# A helical minibinder against a Kitasatospora SMI1/KNR4 protein

The starting design is a three-helix minibinder of 70 residues, modelled against an SMI1/KNR4 family protein from Kitasatospora.

Target sequence: MIGSIGRLEELMGDPGRERVEVRWEGAIERFGVQLPSDFREFVERYGRVQYSGDLLVVAPSLGSGVPDGERFDGLHQFNKDVGEMLEEWYGWDPEFGRPYEPFPAKGCLFAWANNTSSDYFCWDTSAGDPDQWPVVVWRFGISEMMRFDGGMADFLAAVLAGEFPDSEELIDRSMGPDMWRSLSP

Starting design: MSKETWAEALAEIKERISEEFGRPFSPNFWNGVAWFAFRRLVAPGTDEPDEVQEVVDDVVEDVVEYVRRQ

The predicted pose of the binder on its target:
């Protein structure tokens, strides 16, 4: 059986690096929830990934010198910022409604990537099981939200394959020469 | 401000900054620009074209100056 990142792995190929073990209990300690198994596998195998110089997946800090208690600080700050933006957004656009709660509310959107088009790639964390969290894309720059009824790995595979609406805008291949690369810790 | 006005304003801001420097910028840079623009455009709550254009021009000027000081 292909692993939890199956199709995505077929598209991306060999990670070209050693697997990094992460103490994922840190996510529970920092956020009160565990993160999805496909995200955890992806990070440990591929590290911090950017697609085409565009979509950047936000990961816990992976450097060998980083204390374990600090590894999720960046992801926490990213979500704090996105949550504040979303709250202000709701105050501005009353016609949009309030389909999702801002971080850190229970069941909030939890952001795990952004791109150069001011899109935020999130999970809807309303389900108790993180592996049941669908992807929600908040297209901040054009006042839209999109939903994909699947996990992060399947979503990224769909976008890379051009099988999701606006795929060429979500990962703009013209922004860089490499389909993907692992960035330094 | 309407959705269309916001999208057009942000697109103009990004286009003018890109033309000024002719090089790529990171997702975090562009998200910072978008956030900065949002607060400047949305906080007044206006759709008046002249007021929107003045803010767009100010945002572009401020970001260009910031980048040049780096």
């Amino acid at each position: 059986m292909i692993g939890s990142i199956g199709r995505l792995e077929e598209l991306m190929g060999d990670p070209g690096r050693e697997r990094v073990e992460v103490r994922w209990e840190g996510a529970i300690e920092r956020f009160g929830v565990q993160l999805p198994s496909d995200f955890r596998e992806f990070v440990e195998r591929y590290g911090r990934v950017q697609y085409s110089g565009d979509l950047l997946v936000v990961a816990p800090s992976l450097g060998s010198g980083v204390p374990d208690g600090e590894r999720f600080d960046g992801l926490h700050q990213f979500n704090k910022d996105v949550g504040e933006m979303l709250e202000e957004w709701y105050g501005w656009d009353p016609e949009f409604g309030r389909p999702y709660e801002p971080f850190p509310a229970k069941g909030c959107l939890f952001a795990w990537a952004n791109n150069t088009s001011s899109d935020y790639f999130c999970w809807d964390t309303s389900a108790g099981d993180p592996d049941q969290w669908p992807v929600v894309v908040w297209r901040f720059g054009i006042s839209e939200m999109m939903r994909f009824d699947g996990g992060m790995a399947d979503f990224l595979a769909a976008v890379l394959a051009g099988e999701f609406p606006d795929s060429e805008e979500l990962i703009d291949r013209s922004m860089g020469p490499d389909m993907w690369r692992s960035l330094s810790p | 401000m309407s959705k269309e006005t916001w999208a057009e304003a942000l697109a103009e801001i990004k286009e003018r900054i890109s033309e000024e420097f002719g090089r790529p910028f990171s997702p975090n840079f562009w998200n910072g620009v978008a956030w900065f623009a949002f607060r400047r455009l949305v906080a007044p709550g206006t759709d008046e074209p002249d007021e929107v254009q003045e803010v767009v021009d100010d945002v572009v000027e401020d970001v260009v100056e910031y980048v040049r000081r780096q």

Every target residue named here is numbered above 80, and lower numbers belong to the binder. The binder's first two helices face the target. W6 and F38 lie against an aromatic patch formed by the target's W89, W92 and F140, while K14, P27, N28, W30 and N31 meet a more polar stretch running from N114 to Y120.

All structures, and all verdicts on whether binding rises, falls or holds, come from computation rather than measurement. Each design is built on and compared with the reference, the best design so far.

## 1. S2V

S2, in the binder's opening loop, only grazes the target's W92. Does it matter if it becomes valine?

The modelled interaction gets much weaker. V2 makes no lasting contact. K3 gains a salt bridge to D93, but M1 loses its backbone hydrogen bond to W92 and W6 leaves G141. A branched side chain may reshape the start of the chain.

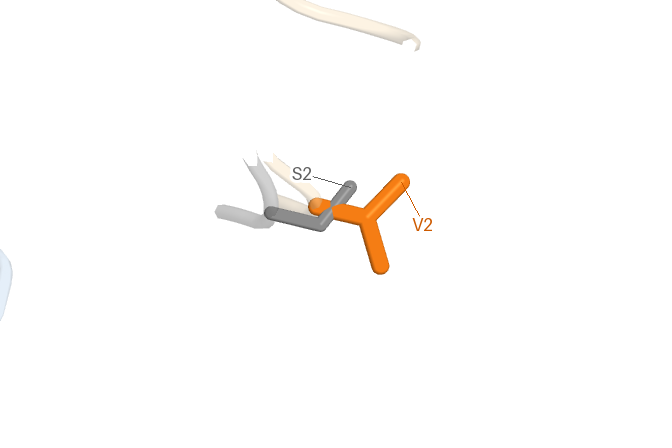
S2V is shown with the old side chain gray and the new one orange, and no target residue (blue in other close-ups) is near enough to draw. Throughout, dashed lines are the polar contacts of just the one model drawn; the discussion ignores those that don't recur across predictions.

## 2. W35Y

W35, on helix 2, rests against the target's M85 and E88. What happens with tyrosine there?

Predicted binding is about the same, and the reference stays. Y35 keeps both contacts and adds a hydrogen bond to E88, so the smaller ring seems an adequate substitute.

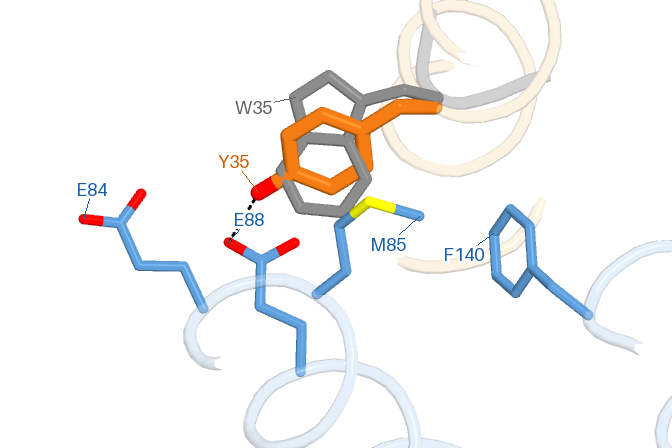
W35Y is shown beside target residues E84, M85, E88 and F140.

## 3. K14E+A34S

K14, on helix 1, hydrogen-bonds to S118 and the backbone of T116, while A34, on helix 2, touches F140. How do glutamate and serine fare in their places?

The calculation strongly disfavors the pair. S34 still touches F140 and bonds to S118, but E14 hardly reaches the target. Glutamate cannot donate hydrogen bonds as lysine does, a plausible cause, though neither edit is tested alone.

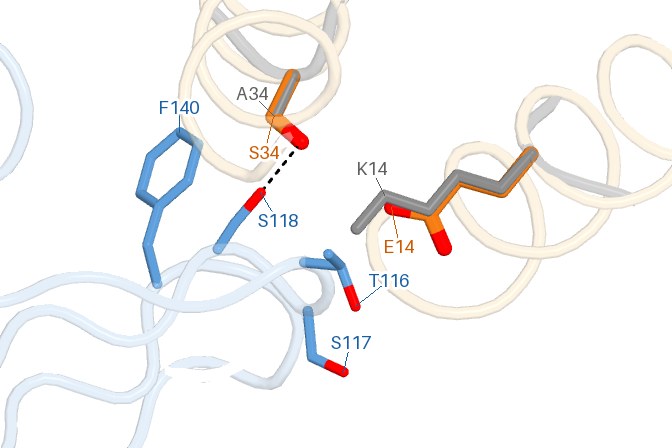
K14E+A34S is shown with target residues T116, S117, S118 and F140.

## 4. N28D+W35Y+R69S

N28, on helix 2, hydrogen-bonds to N114, W35 lies on M85 and E88, and R69, on helix 3, has no steady partner. What comes of changing them together?

The modelled interaction holds about level, and the edits are set aside. D28 keeps the bond to N114, Y35 again bonds to E88, and S69 stays clear. Aspartate, similar to asparagine in shape, probably serves as a hydrogen-bond acceptor.

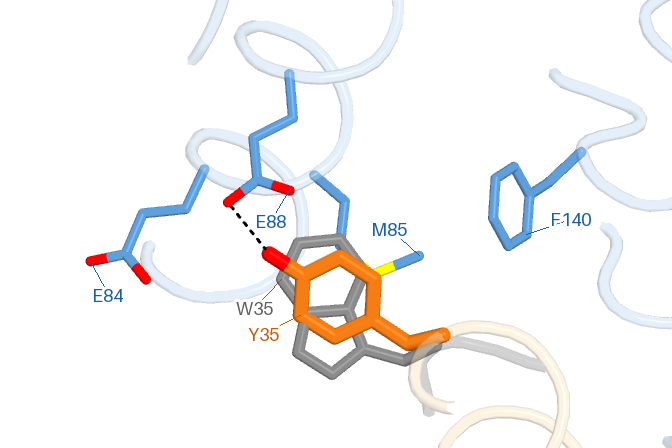
W35Y appears with target residues E84, M85, E88 and F140.

## 5. K14L

Suppose only K14, the partner of T116 and S118, changes. What does leucine do there?

It is predicted to diminish binding. L14 finds no steady contact, and although the binder's R23 now bonds to T116, that apparently does not compensate. This polar stretch seems to prefer a long hydrogen-bond donor at position 14.

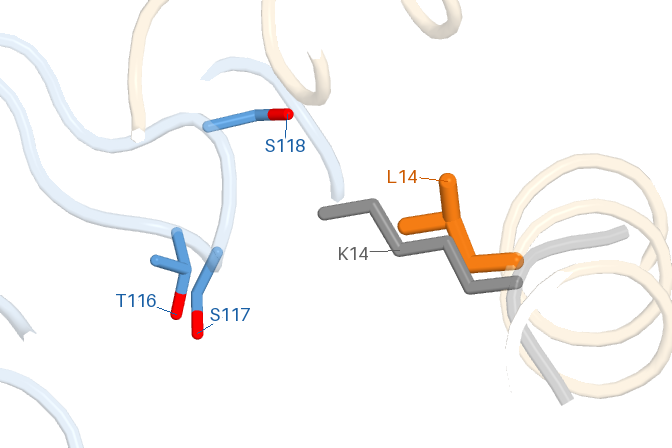
K14L is shown near target residues T116, S117 and S118.

## 6. N31S

N31, on helix 2, presses against N114 and Y120. What if it shrinks to serine?

This design is expected to be a stronger binder and becomes the reference. S31 trades that packing for a hydrogen bond to Y120. The new bond may help, or a smaller residue may simply fit better.

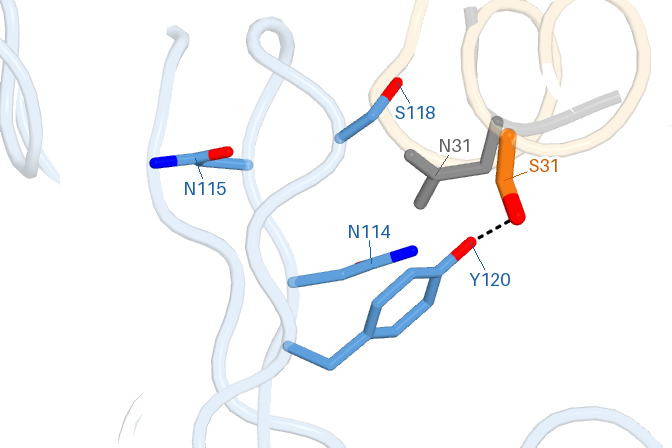
N31S is shown among target residues N114, N115, S118 and Y120.

## 7. S31G+W35Y+F36Y

Along helix 2, S31 now bonds to Y120, W35 touches M85, and F36 has no lasting contact. Where do a glycine and two tyrosines lead?

The modelled interaction gets stronger, and all three edits are carried forward. G31 only brushes S118 and Y120, while the backbone of W30 gains a bond to S118. Y35 lies on M85 and E88 and bonds to the latter, and Y36 stays off the target. Glycine may let the helix settle closer, but no single edit can take the credit.

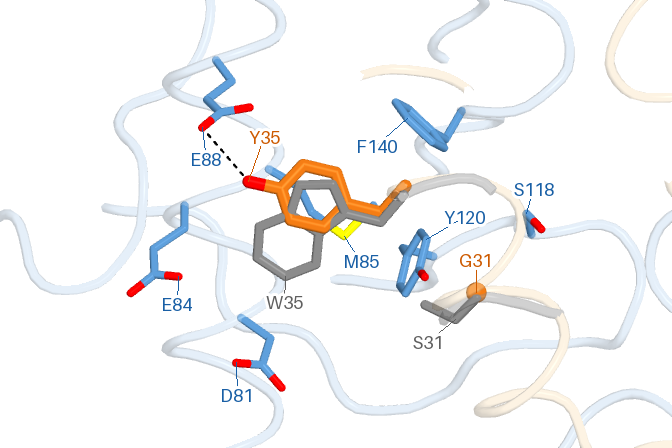
S31G and W35Y are shown with target residues including M85, E88, S118 and Y120.

## 8. W6F+G31N+F38W

W6, on helix 1, and F38, on helix 2, share the aromatic patch, while G31 skims S118 and Y120. What if the rings trade places and asparagine returns?

Predicted binding drops sharply, and the binder cannot be placed reliably. Added bulk at 31 or 38 might crowd the interface, but there are no trustworthy contacts to confirm this.

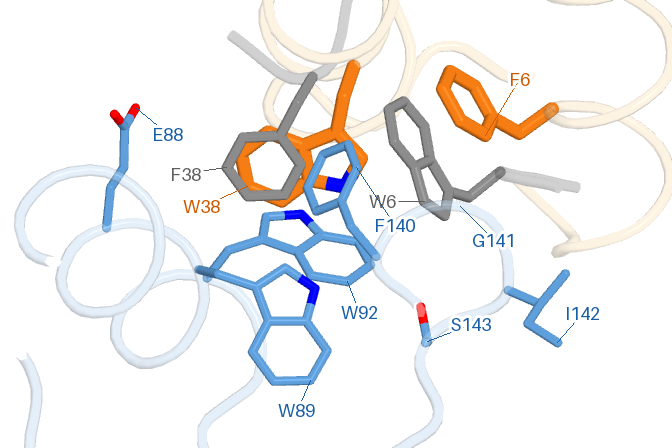
W6F and F38W are shown with target residues including E88, W89, W92 and F140.

## 9. M1R+N28L+F38L

M1, at the binder's tip, touches W92, N28 bonds to N114, and F38 nestles among E88, W89, W92 and F140. How do an arginine and two leucines compare?

The result is expected to be a far weaker binder. R1 and L38 keep the old partners, but L28 scarcely meets N114. The bonds from K14 and W30 to S118 vanish, as does that from Y35 to E88. Helix 2 may sit differently, though the responsible edit is unclear.

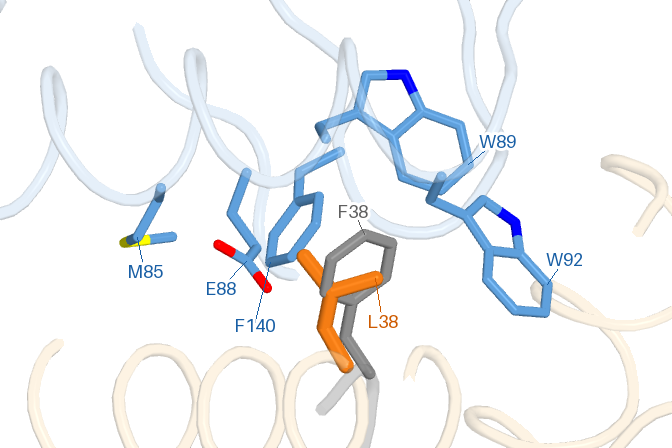
F38L is shown against target residues M85, E88, W89, W92 and F140.

## 10. K14Y+N28D

K14 bonds to T116 and S118, and N28 to N114. What do tyrosine and aspartate make of these sites?

The calculation has no real preference, so the reference stands. Y14 leans on S117 and bonds to S118, while D28 still bonds to N114. Tyrosine's reach and hydroxyl probably let it do part of lysine's job without a charge.

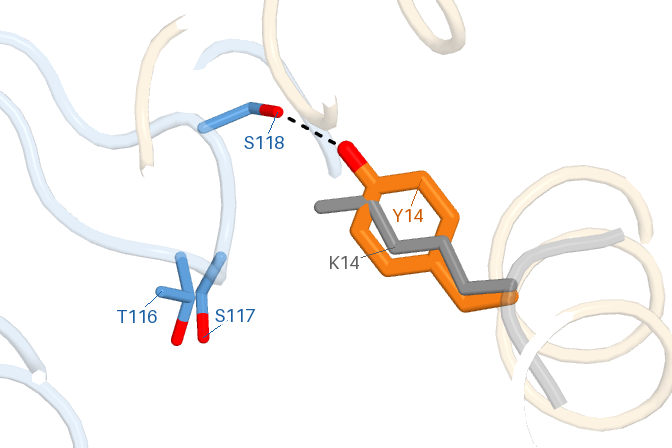
K14Y is shown beside target residues T116, S117 and S118.

## 11. P44A+E51V

Neither P44, on helix 2, nor E51, on helix 3, has a steady contact with the target. What follows from making them alanine and valine?

The pair is predicted to boost binding and enters the reference. Neither new residue engages the target, but M1 gains a backbone bond to W92, and K3 now lies against that ring. The contacts do not explain this distant effect, though a change in the binder's own fold is possible.

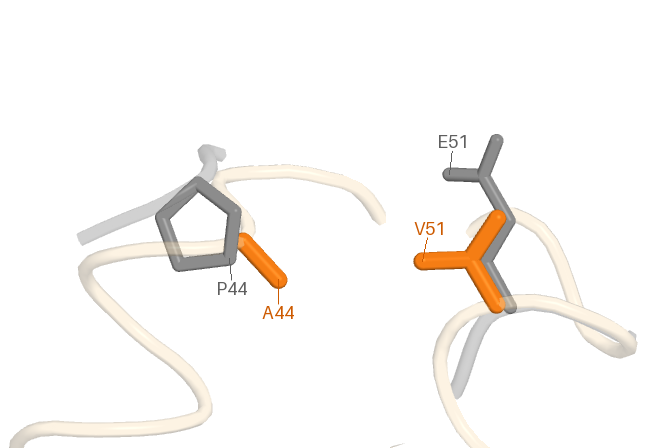
P44A+E51V is shown, with no target residue near enough to draw.

## 12. F38N

F38 sits among E88, W89, W92 and F140. How does asparagine do in that position?

The modelled interaction gets far weaker, and no dependable binding arrangement emerges. This lone edit isolates position 38, where a small polar amide presumably cannot replace a phenyl ring among aromatic neighbours.

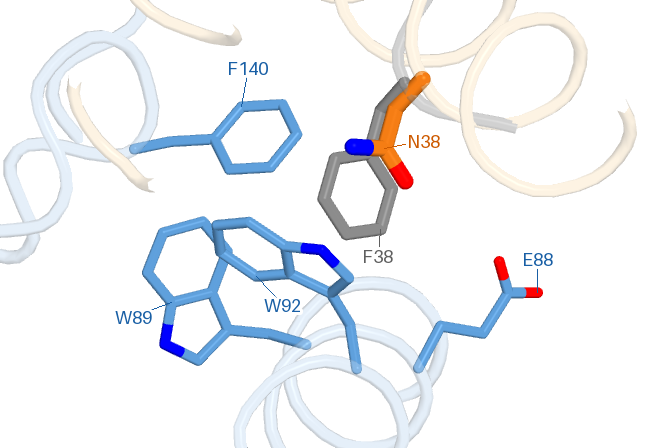
F38N is laid onto the reference's pose, with target residues E88, W89, W92 and F140.

## 13. W6L+A44D

W6 touches W89, W92, F140 and G141 and bonds to the backbone of F140, while A44 has no steady partner. What do leucine and aspartate change?

Predicted binding hardly moves, and the reference is kept. L6 touches only W92, and M1 loses its hold on that residue. Despite its broad contacts, W6 seems replaceable, unless D44 masks a loss.

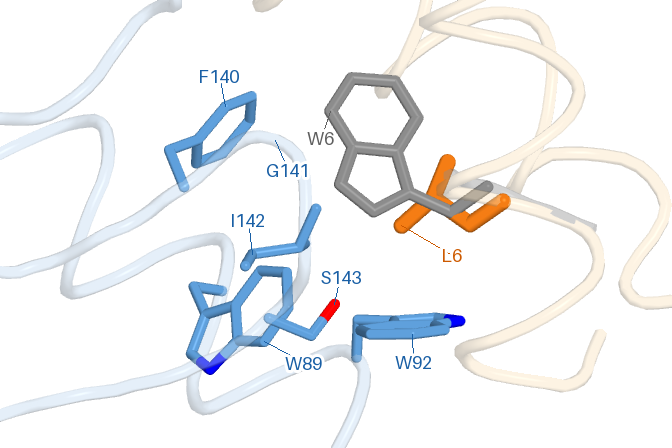
W6L is shown with target residues including W89, W92, F140 and G141.

## 14. W6F+K14R

W6 spans the aromatic patch, and K14 bonds to the backbone of T116. What about phenylalanine and arginine?

This design is expected to bind about as well, and is not adopted. F6 rests on F140 and G141, and R14, another long donor, keeps the T116 bond. That suggests design 8 suffered more from its other edits, although the reference has since changed.

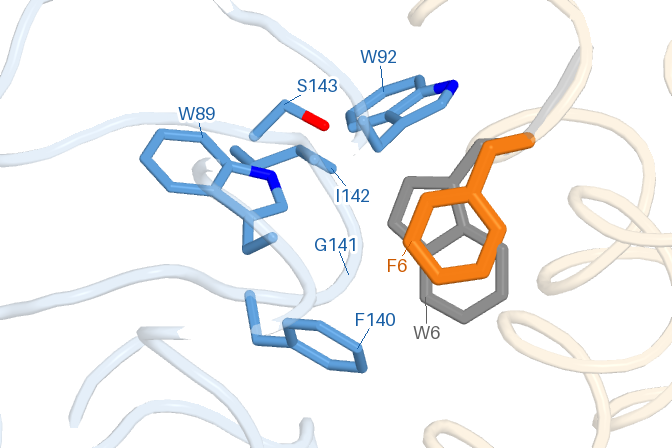
W6F appears with target residues including W89, W92, F140 and G141.

## 15. S2Y+K3Y+F38A

S2 grazes W92. K3, on helix 1, touches W92 and S143 and forms a salt bridge with D93, while F38 occupies the aromatic patch. What if rings appear at 2 and 3 and alanine takes position 38?

The combination is heavily disfavored by the calculation, which finds no convincing placement. Given design 12, losing F38 is a likely cause, though the tyrosines may contribute.

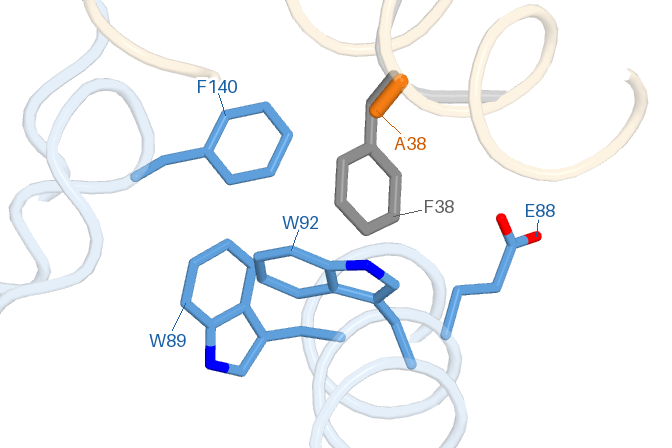
F38A is laid onto the reference's pose, with target residues E88, W89, W92 and F140.

## 16. A34I

A34 holds its methyl group against F140. What does the larger isoleucine bring?

It is predicted to diminish binding greatly. I34 touches both S118 and F140, and W6 and K14 gain hydrogen bonds, but M1 loses its bond to W92 and K3 leaves W92 and D93. The extra bulk may tilt the binder.

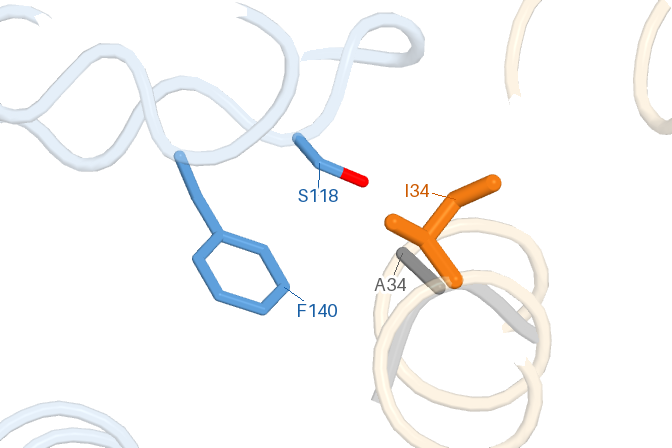
A34I is shown beside target residues S118 and F140.

## What this target asks of a binder

The best overall is design 11, which carries N31G+W35Y+F36Y+P44A+E51V relative to the start. It is expected to be a far stronger binder, and its interface is predicted with confidence.

Final design: MSKETWAEALAEIKERISEEFGRPFSPNFWGGVAYYAFRRLVAAGTDEPDVVQEVVDDVVEDVVEYVRRQ

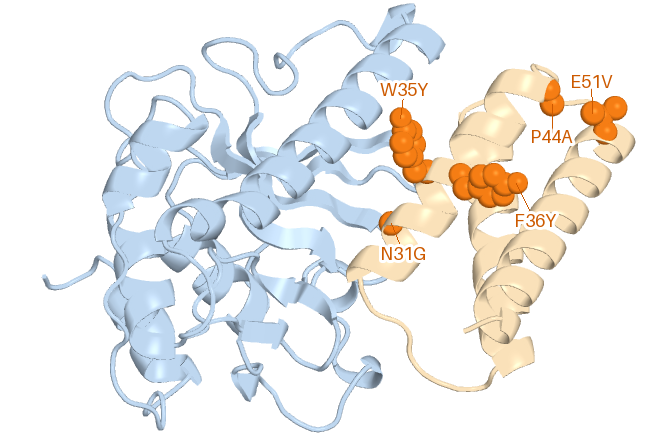
The final complex is shown with the target pale blue, the binder pale orange and the side chains that differ from the start as orange spheres.

The predictions favor phenylalanine at binder position 38, against the target's W89, W92 and F140. Every design that replaces it fares far worse. Position 6 shares that patch but, alongside other edits, tolerates leucine or phenylalanine. Small residues are preferred along helix 2, with glycine or serine at 31 and alanine at 34, while tyrosine or tryptophan at 35 suits M85 and E88.

Facing the target's polar stretch, the calculation favors a long hydrogen-bond donor at 14, such as lysine, arginine or tyrosine, and asparagine or aspartate at 28. Away from the interface, it favors A44 and V51 as a pair. It argues against valine at 2, a side chain that cannot donate a hydrogen bond at 14, branched bulk at 34, and giving up the phenyl ring at 38.